# Editing a nanobody against a PIG-L family deacetylase

The target, a PIG-L family deacetylase from Chloroflexota: MATDSLQRFSREPAPARAAIPIAPTSEHAPSRILVVFAHSDDAEFTSGGSIARWTDAGVSVGYVVCTDGSKGGDALELDDATMGELREAEQRAAAAILGVEEVFFLRHPDGGLSQVQHLKHELAGIIRRWRPERLLAWDPWRPYQLHPDHRAAGLAAIEAVLVAGNPRLFRDLAAKGLAAHRVEELYLFGTDYPDVWVDTSATFERKVAAISAHCSQTKLLTRWIEAMQRCNAAYGLACGCTYAEAFKVLRPFCEA

The starting nanobody, numbered sequentially along its chain: QVQLVESGGGLVQAGGSLRLSCGASGTISKIYAMGWYRQASGKQRELVASIFSGGITLYADSVKGRFTISRDNAKNTVYLQMNSLKPEDTAVYYCKAFVSLEYSSRAYWGQGTQVTVSS

The two are predicted to dock like this:
């Protein structure tokens, strides 16, 4: 069933709740952020305005793209290797527009991410190397999430955060100089239960430009800019701004 | 490995002009963006201007209309023409290039060049 492209735009934000004011947090800015996602374009669609806002403010943002994206689109004349190369070039262009510092391509087969037993180990290694204060990933617990790679990437990222912060786990990585690291905040995108909104009004057009770099995907979509405007404007209503992006925030390591 | 070398910084009176340049050398595949950031004393580094593959440009609001970014693709060189300079433009200016690698992409940064605008 080829519903994945439509699912990107069919997902509506949770209804704005009257009298649930959650002010955007701006008190403590991280210096380093890592975004872990399944397919080329995931970060741009879900978080592109926030990423641009953070990089404009001098935050170092890195990407981890878990799959090669090779099953995207309906161009059956392209083999998987060719589609994967095209999607990587598009991801590099989008990342450049958003001011991303580094992109890691894991190149696992699109559609098969749940079968990659060592994904958590790979992600823990990148977390220990990048040392992010904040990590963004898919919410793997969204009810009735049908996209298996989103769920797999999100779950692996969350588990990798926990094990990366435990010096007794993955000691083979520590032996290579990749010491344990505790991620302070986990921001889950694609959630039905956000509790933080980021004002992206000033960076919404940058988000559109970055999404547009994924030409192989956006040519298959109708009125995607209008859909994105509606989705982000609905989030903006919740926090009193024109456009916003929304996240569920967890703090996996408690301190007194 | 990619190396960036900036030049063209210096001291200038308010209202004056400077032209920065930055050349990229080393093992270079594709450059997806080149641009300029600046960091004033005691402040975080901020974007000034970027030029992307395909020629699209981006400017910070504080410099629009005064600064112009351009590039010479044959030389992998980016330029920043800074006109109508103000004391608040005083900063270290850093060149950035976003480059593809086999398994990744990465930003490379120059060492920075000082621009000082006196009143």
């Amino acid at each position: 069933m080829a519903t994945d492209s439509l699912q990107r735009f069919s997902r509506e934000p949770a209804p704005a709740r009257a009298a649930i004011p959650i002010a955007p947090t701006s008190e403590h800015a991280p210096s380093r952020i890592l975004v872990v996602f399944a397919h080329s374009d995931d970060a741009e669609f879900t978080s592109g305005g926030s990423i641009a806002r953070w990089t404009d403010a001098g935050v170092s943002v890195g990407y981890v793209v878990c799959t090669d994206g090779s099953k995207g689109g309906d161009a059956l004349e392209l083999d998987d290797a060719t589609m994967g190369e095209l999607r990587e070039a598009e991801q590099r262009a989008a990342a450049a527009i958003l001011g991303v510092e580094e992109v890691f391509f894991l190149r696992h087969p699109d559609g098969g991410l749940s079968q990659v037993q060592h994904l958590k180990h790979e992600l823990a290694g990148i977390i220990r190397r990048w040392r992010p204060e904040r990590l963004l990933a898919w919410d793997p617990w969204r009810p009735y999430q049908l996209h298996p790679d989103h769920r797999a990437a999100g779950l692996a990222a969350i588990e990798a955060v926990l094990v990366a912060g435990n010096p007794r786990l993955f000691r083979d990585l520590a032996a290579k100089g990749l010491a344990a690291h505790r991620v302070e905040e986990l921001y889950l995108f694609g959630t039905d239960y956000p509790d933080v909104w980021v004002d992206t009004s000033a960076t919404f057009e940058r988000k559109v430009a970055a999404i547009s770099a994924h030409c192989s995907q956006t040519k298959l979509l109708t009125r995607w800019i209008e859909a994105m405007q509606r989705c982000n404007a609905a989030y903006g209503l919740a926090c009193g701004c024109t456009y916003a992006e929304a996240f569920k925030v967890l703090r996996p390591f408690c301190e007194a | 490995q990619v190396q960036l070398v900036e030049s063209g910084g210096g001291l200038v009176q308010a209202g004056g002009s400077l032209r920065l340049s930055c050349g990229a050398s080393g093992t270079i595949s594709k450059i997806y963006a080149m641009g300029w950031y600046r960091q004033a004393s005691g402040k975080q580094r901020e974007l000034v201007a970027s030029i992307f593959s395909g020629g699209i440009t981006l400017y910070a609001d504080s410099v629009k209309g005064r600064f112009t970014i351009s590039r010479d693709n044959a030389k992998n060189t980016v330029y920043l023409q800074m006109n109508s300079l103000k004391p608040e433009d005083t900063a270290v200016y850093y060149c950035k290039a976003f480059v593809s690698l086999e398994y990744s992409s990465r930003a490379y940064w120059g060492q920075g060049t000082q621009v000082t605008v006196s009143s």

All structures here are computed, and each edit's effect is inferred from how a model rates the interface, not from measurement.

## S104Y + R106H

What happens when the binder's CDR3 takes S104→Y + R106→H?

Result: Predicted affinity falls sharply. In the starting design, the binder's S104 hydrogen-bonds through its backbone to target R92, and its R106 forms a salt bridge with target E102. Tyrosine adds bulk and histidine is mostly uncharged. Either could matter, but the model cannot place the variant reliably, and the starting design remains the template.

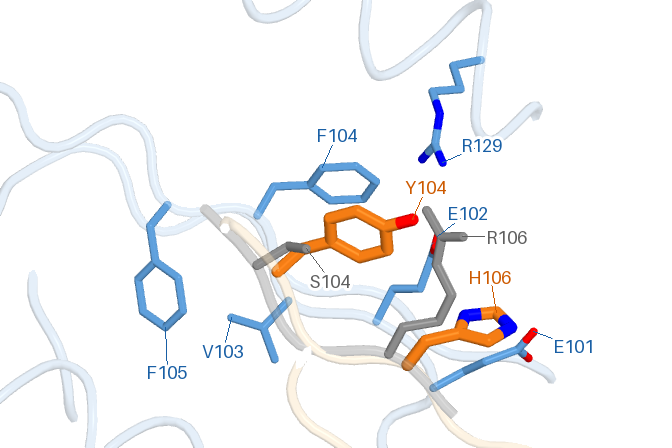
S104→Y + R106→H beside target E102, V103 and F104, with old side chains gray, new ones orange and target residues blue. Each close-up shows one of several predicted models, with close polar atoms joined by dashes; only those that persist from model to model count as bonds in the text.

## A33G + K96R

How does the binder fare with A33→G in CDR1 + K96→R in CDR3?

Result: It is predicted to bind far worse. Binder A33 only grazes target A96, while binder K96 hydrogen-bonds to the backbone of target G99. Arginine keeps the charge but changes the reach and shape, and glycine may loosen CDR1. No dependable pose emerges to tell these effects apart.

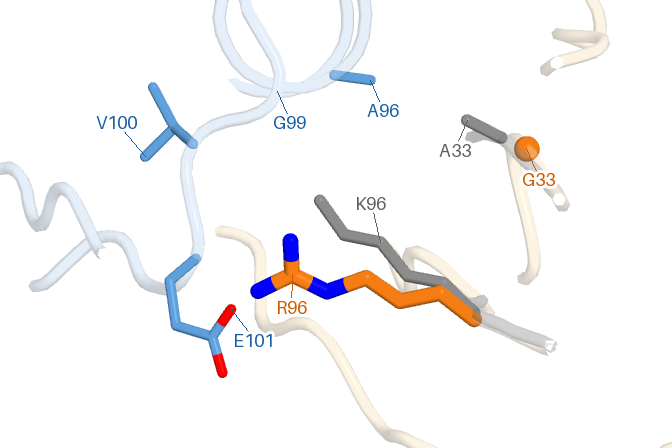
A33→G + K96→R laid onto the template's pose, near target A96 and G99.

## I56L

Does I56→L, which moves a side-chain branch in CDR2, make a difference?

Result: The variant is predicted to bind better and becomes the template. The binder's isoleucine has no consistent contact with the target, whereas leucine just reaches target A209, in a helix. Branching farther from the backbone may suit this nonpolar spot, though so light a touch hardly explains the gain.

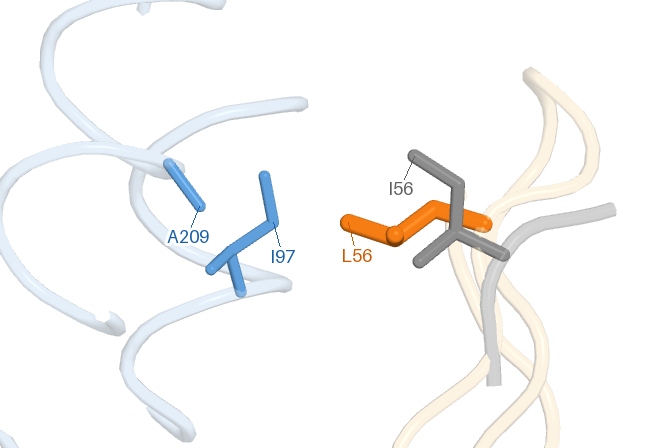
I56→L with target I97 and A209.

## L58Y + F98L

What if an aromatic ring changes loops, with L58→Y in CDR2 + F98→L in CDR3?

Result: This variant scores far below the template. Binder L58 rests against target R206, and binder F98 covers the helical target residues A95 and A96. Leucine may cover those small side chains less fully, or tyrosine may crowd the arginine. The model settles on no clear binding mode.

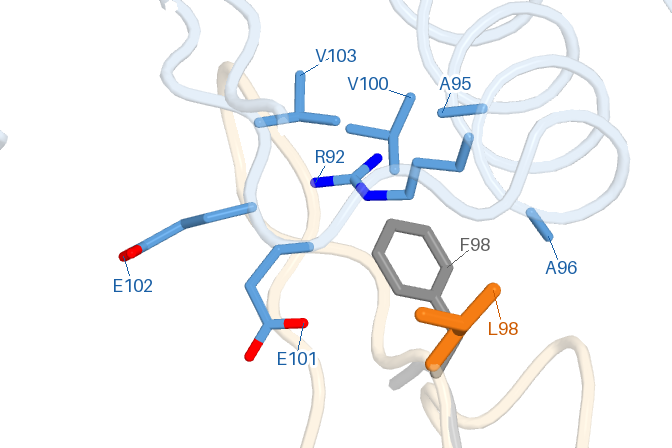
F98→L laid onto the template's pose, facing target A95, A96 and V100.

## Y32F + E102Q

What comes of the conservative pair Y32→F in CDR1 + E102→Q in CDR3?

Result: Predicted affinity is much lower, and the pose becomes uncertain. Binder Y32 lies along the target helix at A89, R92 and A93, and binder E102 makes a backbone hydrogen bond to target R107. The edits preserve shape but remove a hydroxyl and a negative charge, both near target arginines. Either loss could contribute.

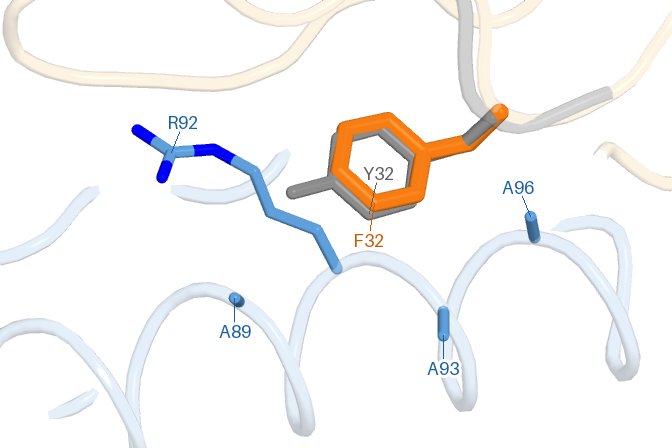
Y32→F against target A89, R92 and A93.

## Y32L + F98Y

How about Y32→L + F98→Y?

Result: By the model, the binder is far less likely to bind. Both original rings lean on the same target helix, Y32 at A89, R92 and A93, and F98 at A95 and A96. Leucine gives up a flat face, while tyrosine brings a hydroxyl to a nonpolar patch. Without a trustworthy pose, these remain possible causes.

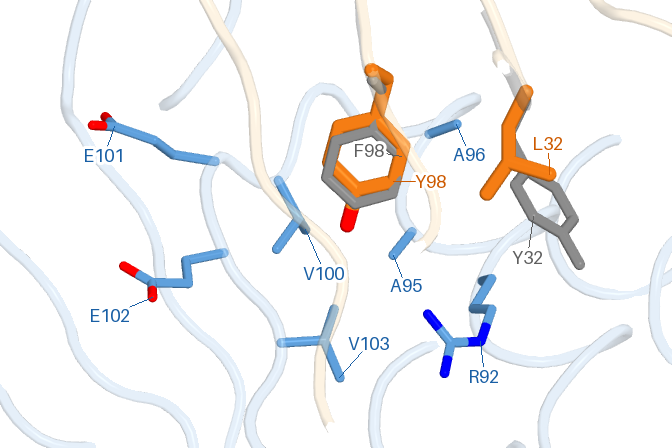
Y32→L + F98→Y, with target R92, A95 and A96.

## F98D

What does F98→D do on its own?

Result: Predicted affinity drops steeply. The binder trades its ring over target A95 and A96 for a short, charged side chain, and the model finds no convincing placement. Alanine's methyl groups cannot compensate a carboxylate for the water it sheds, so this site probably needs nonpolar cover.

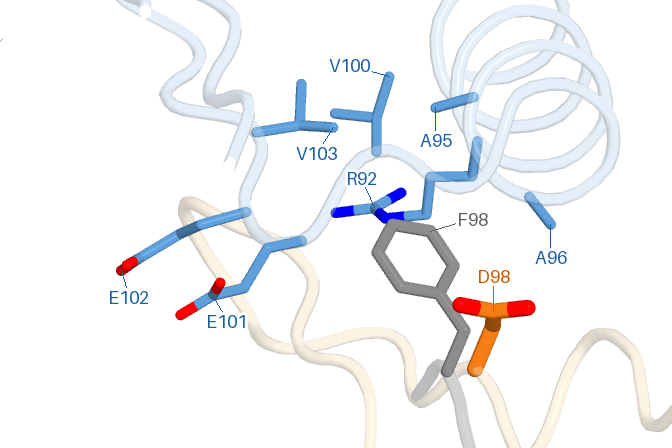
F98→D near target A95, A96 and V100.

## A33I + S100W

What follows from two larger side chains, A33→I in CDR1 + S100→W in CDR3?

Result: The pair scores well below the template. Binder A33 sits at the edge of target A96, and binder S100 lies against target R92. Either enlargement might push the loops off the helix, although the predicted complex is too uncertain to show a clash.

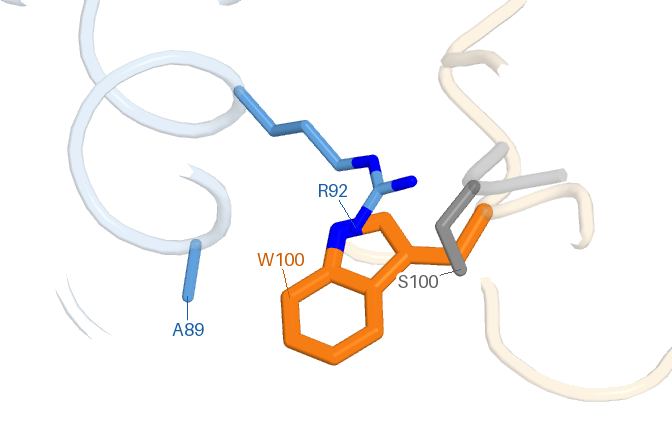
S100→W beside target A89 and R92.

## S104G

What does removing a CDR3 side chain with S104→G do?

Result: Predicted affinity rises, and the edit joins L56 in the template. Glycine keeps the backbone hydrogen bond to target R92. Binder S100 now also hydrogen-bonds to that arginine, binder F98 reaches target V100, and framework R45 pairs backbones with target G58. Binder Y103 loses its contact with target R107. Glycine's small size and backbone freedom may let the loop settle more closely.

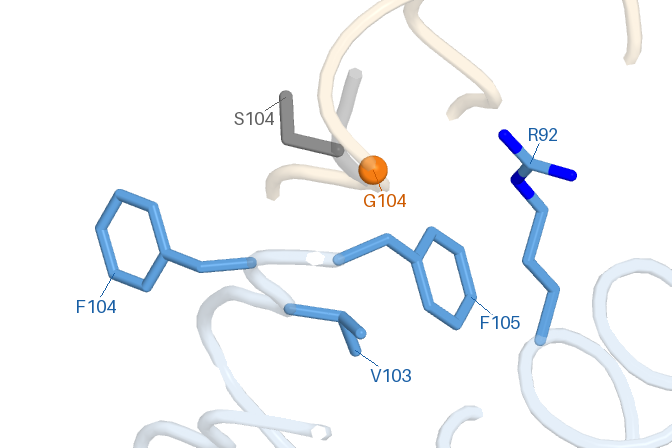
S104→G among target R92, V103, F104 and F105.

## Y32F

What is the effect of Y32→F alone?

Result: The variant is predicted to bind worse. The ring still meets target R92 but exchanges target A93 for A96. Binder K96 gains a salt bridge with target E101, binder Q44 meets target A57, and binder L58 moves from target R206 to I97. Meanwhile, binder R45 loses target G58 and binder F98 loses target A95. Such widespread changes suggest that the hydroxyl helps set how the nanobody sits.

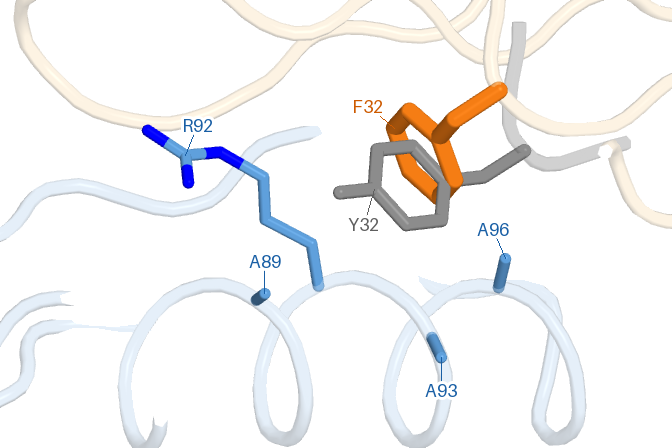
Y32→F along target A89, R92, A93 and A96.

## A33N + K96P

How does the model respond to A33→N + K96→P?

Result: Binding is predicted to be far weaker, with no reliable pose. Proline cannot replace the binder lysine's hydrogen bond to the backbone of target G99, and it constrains the base of CDR3. Asparagine also puts a polar group near target A96, so the blame cannot be assigned to one edit.

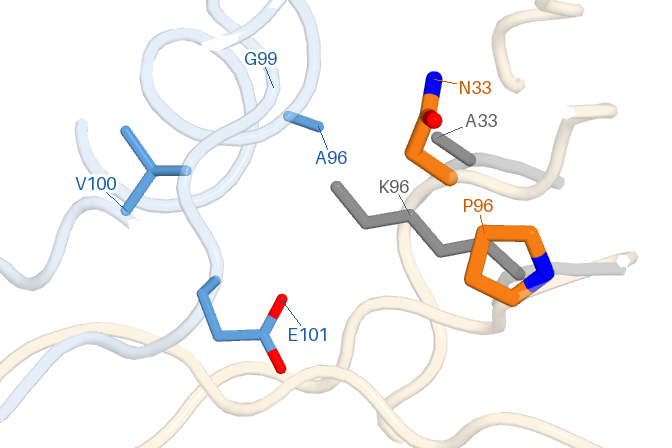
A33→N + K96→P laid onto the template's pose, near target A96 and G99.

## G104Y + S105N

What about the CDR3 neighbours G104→Y + S105→N?

Result: They score far below the template. Binder G104 and S105 both hydrogen-bond to target R92, and S105 also pairs backbones with V103 in a target strand. Larger side chains may not fit between helix and strand. As with the earlier tyrosine at 104, there is a second edit and no firm pose.

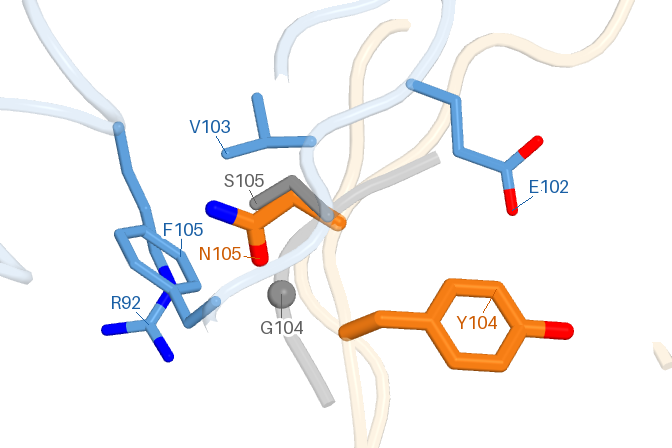
G104→Y + S105→N near target R92, V103 and F105.

## F98T + Y103F

Where do F98→T + Y103→F leave the binder?

Result: Its predicted affinity is far lower. Binder F98 spans target A95, A96, V100 and E101, but threonine reaches only A96. Binder F103 keeps the backbone pairing with target F105, yet loses tyrosine's hydrogen bond to target E102 and shifts from target F104 toward R107. Binder S105 also loses its hydrogen bond to target R92. Both edits plausibly carry a cost.

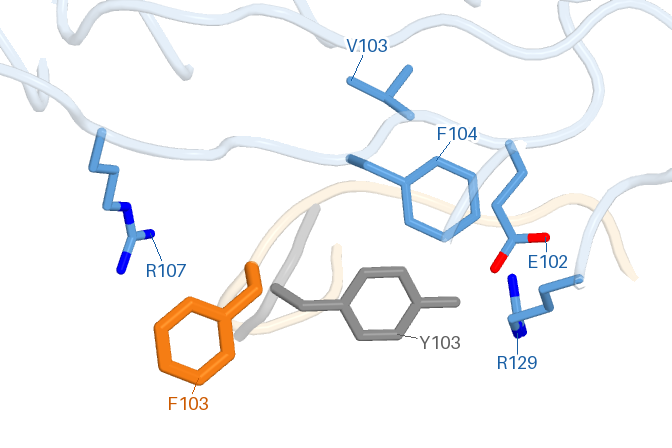
Y103→F near target E102, F104 and R107.

## L58Q

What does the polar edit L58→Q do in CDR2?

Result: Predicted affinity is essentially unchanged, and the template keeps leucine. Glutamine stays against target R206 and adds a hydrogen bond to it. That bond may only repay the cost of taking polar groups out of water.

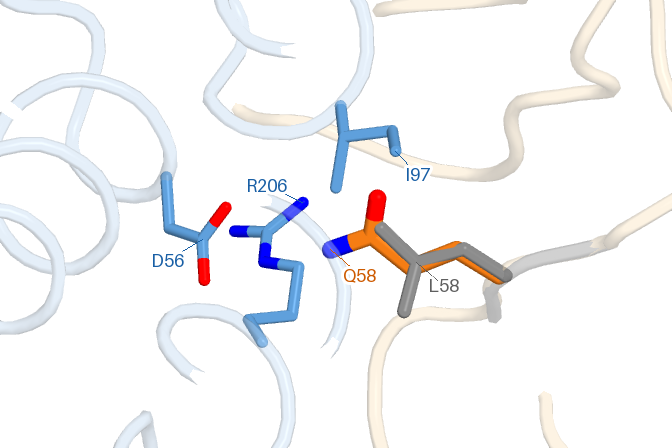
L58→Q with target D56, I97 and R206.

## K96Y + G104D

What happens with K96→Y + G104→D in CDR3?

Result: The variant is much less likely to bind, by the model, and its placement is unresolved. Tyrosine removes the binder's amine that bonds to the backbone of target G99. Aspartate might attract target R92, but it needs room where glycine needs none and lies near target E102. Either edit could be responsible.

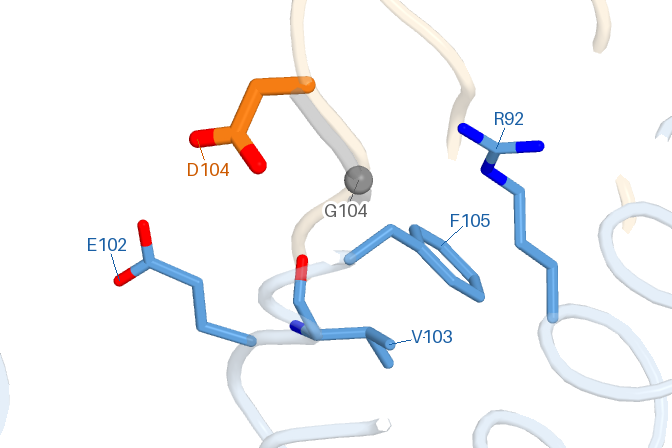
G104→D near target R92, E102 and V103.

## A33Q + A107M

How do A33→Q in CDR1 + A107→M in CDR3 compare with the alanines?

Result: The pair is predicted to bind much worse. Binder Q33 still only brushes target A96, and binder M107 keeps its backbone pairing and contact with target E101. Elsewhere, binder R45 and K96 lose their hydrogen bonds to target G58 and G99, and binder F98 trades target V100 for R92. The added bulk seems to shift the binder, though neither edit is isolated.

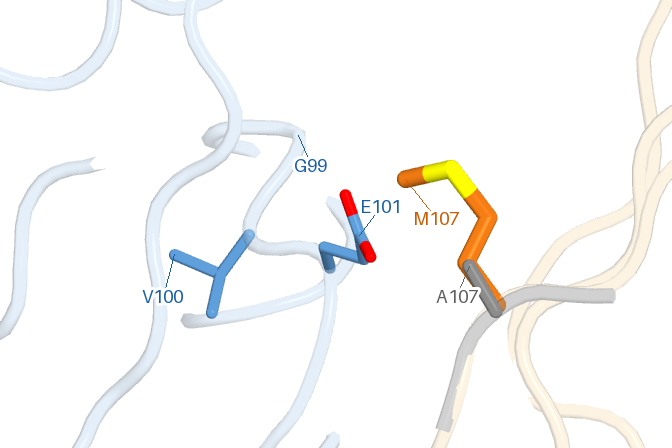
A107→M beside target G99, V100 and E101.

## F52I + S105A

What comes of F52→I in CDR2 + S105→A in CDR3?

Result: This variant scores above the template and replaces it. Binder I52 gives up the ring's contact with target A96 but keeps I97, which binder L56 now meets too. Binder A105 loses serine's hydrogen bond to target R92 while still touching R92 and pairing backbones with target V103. A snugger nonpolar fit may outweigh the lost bond, but the credit belongs to the pair.

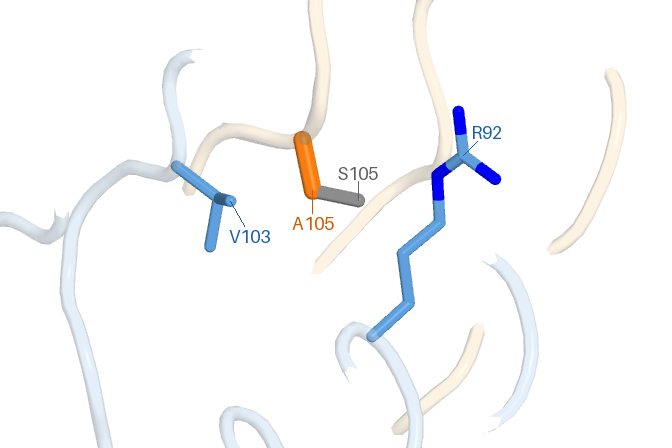
S105→A between target R92 and V103.

## The final design

The best design overall carries F52→I + I56→L + S104→G + S105→A. It is predicted to bind far better than the start, and the model is confident of its interface.

Its sequence: QVQLVESGGGLVQAGGSLRLSCGASGTISKIYAMGWYRQASGKQRELVASIISGGLTLYADSVKGRFTISRDNAKNTVYLQMNSLKPEDTAVYYCKAFVSLEYGARAYWGQGTQVTVSS

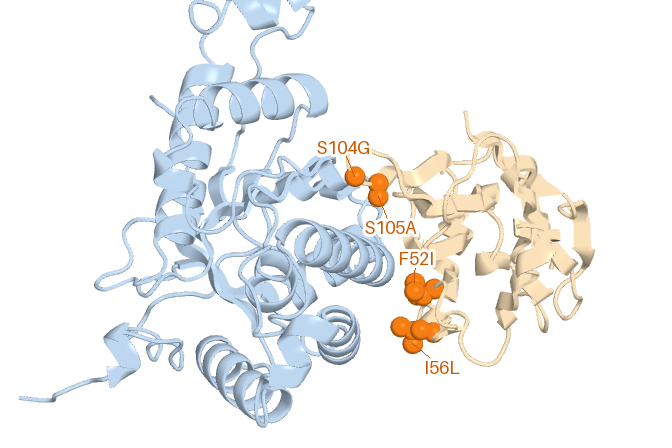
The final complex, with the target pale blue, the binder pale orange and side chains that differ from the start as orange spheres.

## What this target wants

The predictions favor a CDR3 that runs along the target's strand edge, with binder Y103, A105 and A107 pairing backbones with target F105, V103 and E101. Target R92 is the hub, hydrogen-bonding with binder residues 100, 101 and 104. Small side chains suit this stretch: glycine at 104 and, alongside I52, alanine at 105.

Against the target helix, the model favors binder F98 over A95 and A96, and binder Y32, hydroxyl included, at R92 and A93. Aliphatic side chains at binder 52 and 56 suit target I97, while binder 58 accepts leucine or glutamine against target R206. The favored design also keeps binder K96 for the backbone of target G99, binder E102 for a salt bridge with target R107, and binder Y103's hydrogen bond to target E102. Framework R45, L47 and W109 hold target G58, D56 and E101, respectively.

The clearest things to avoid, by prediction, are aspartate at binder 98 and losing the hydroxyl at 32. Replacing K96 or adding bulk at 33, 100, 104, 105 or 107 also looks risky, though that evidence comes only from paired edits.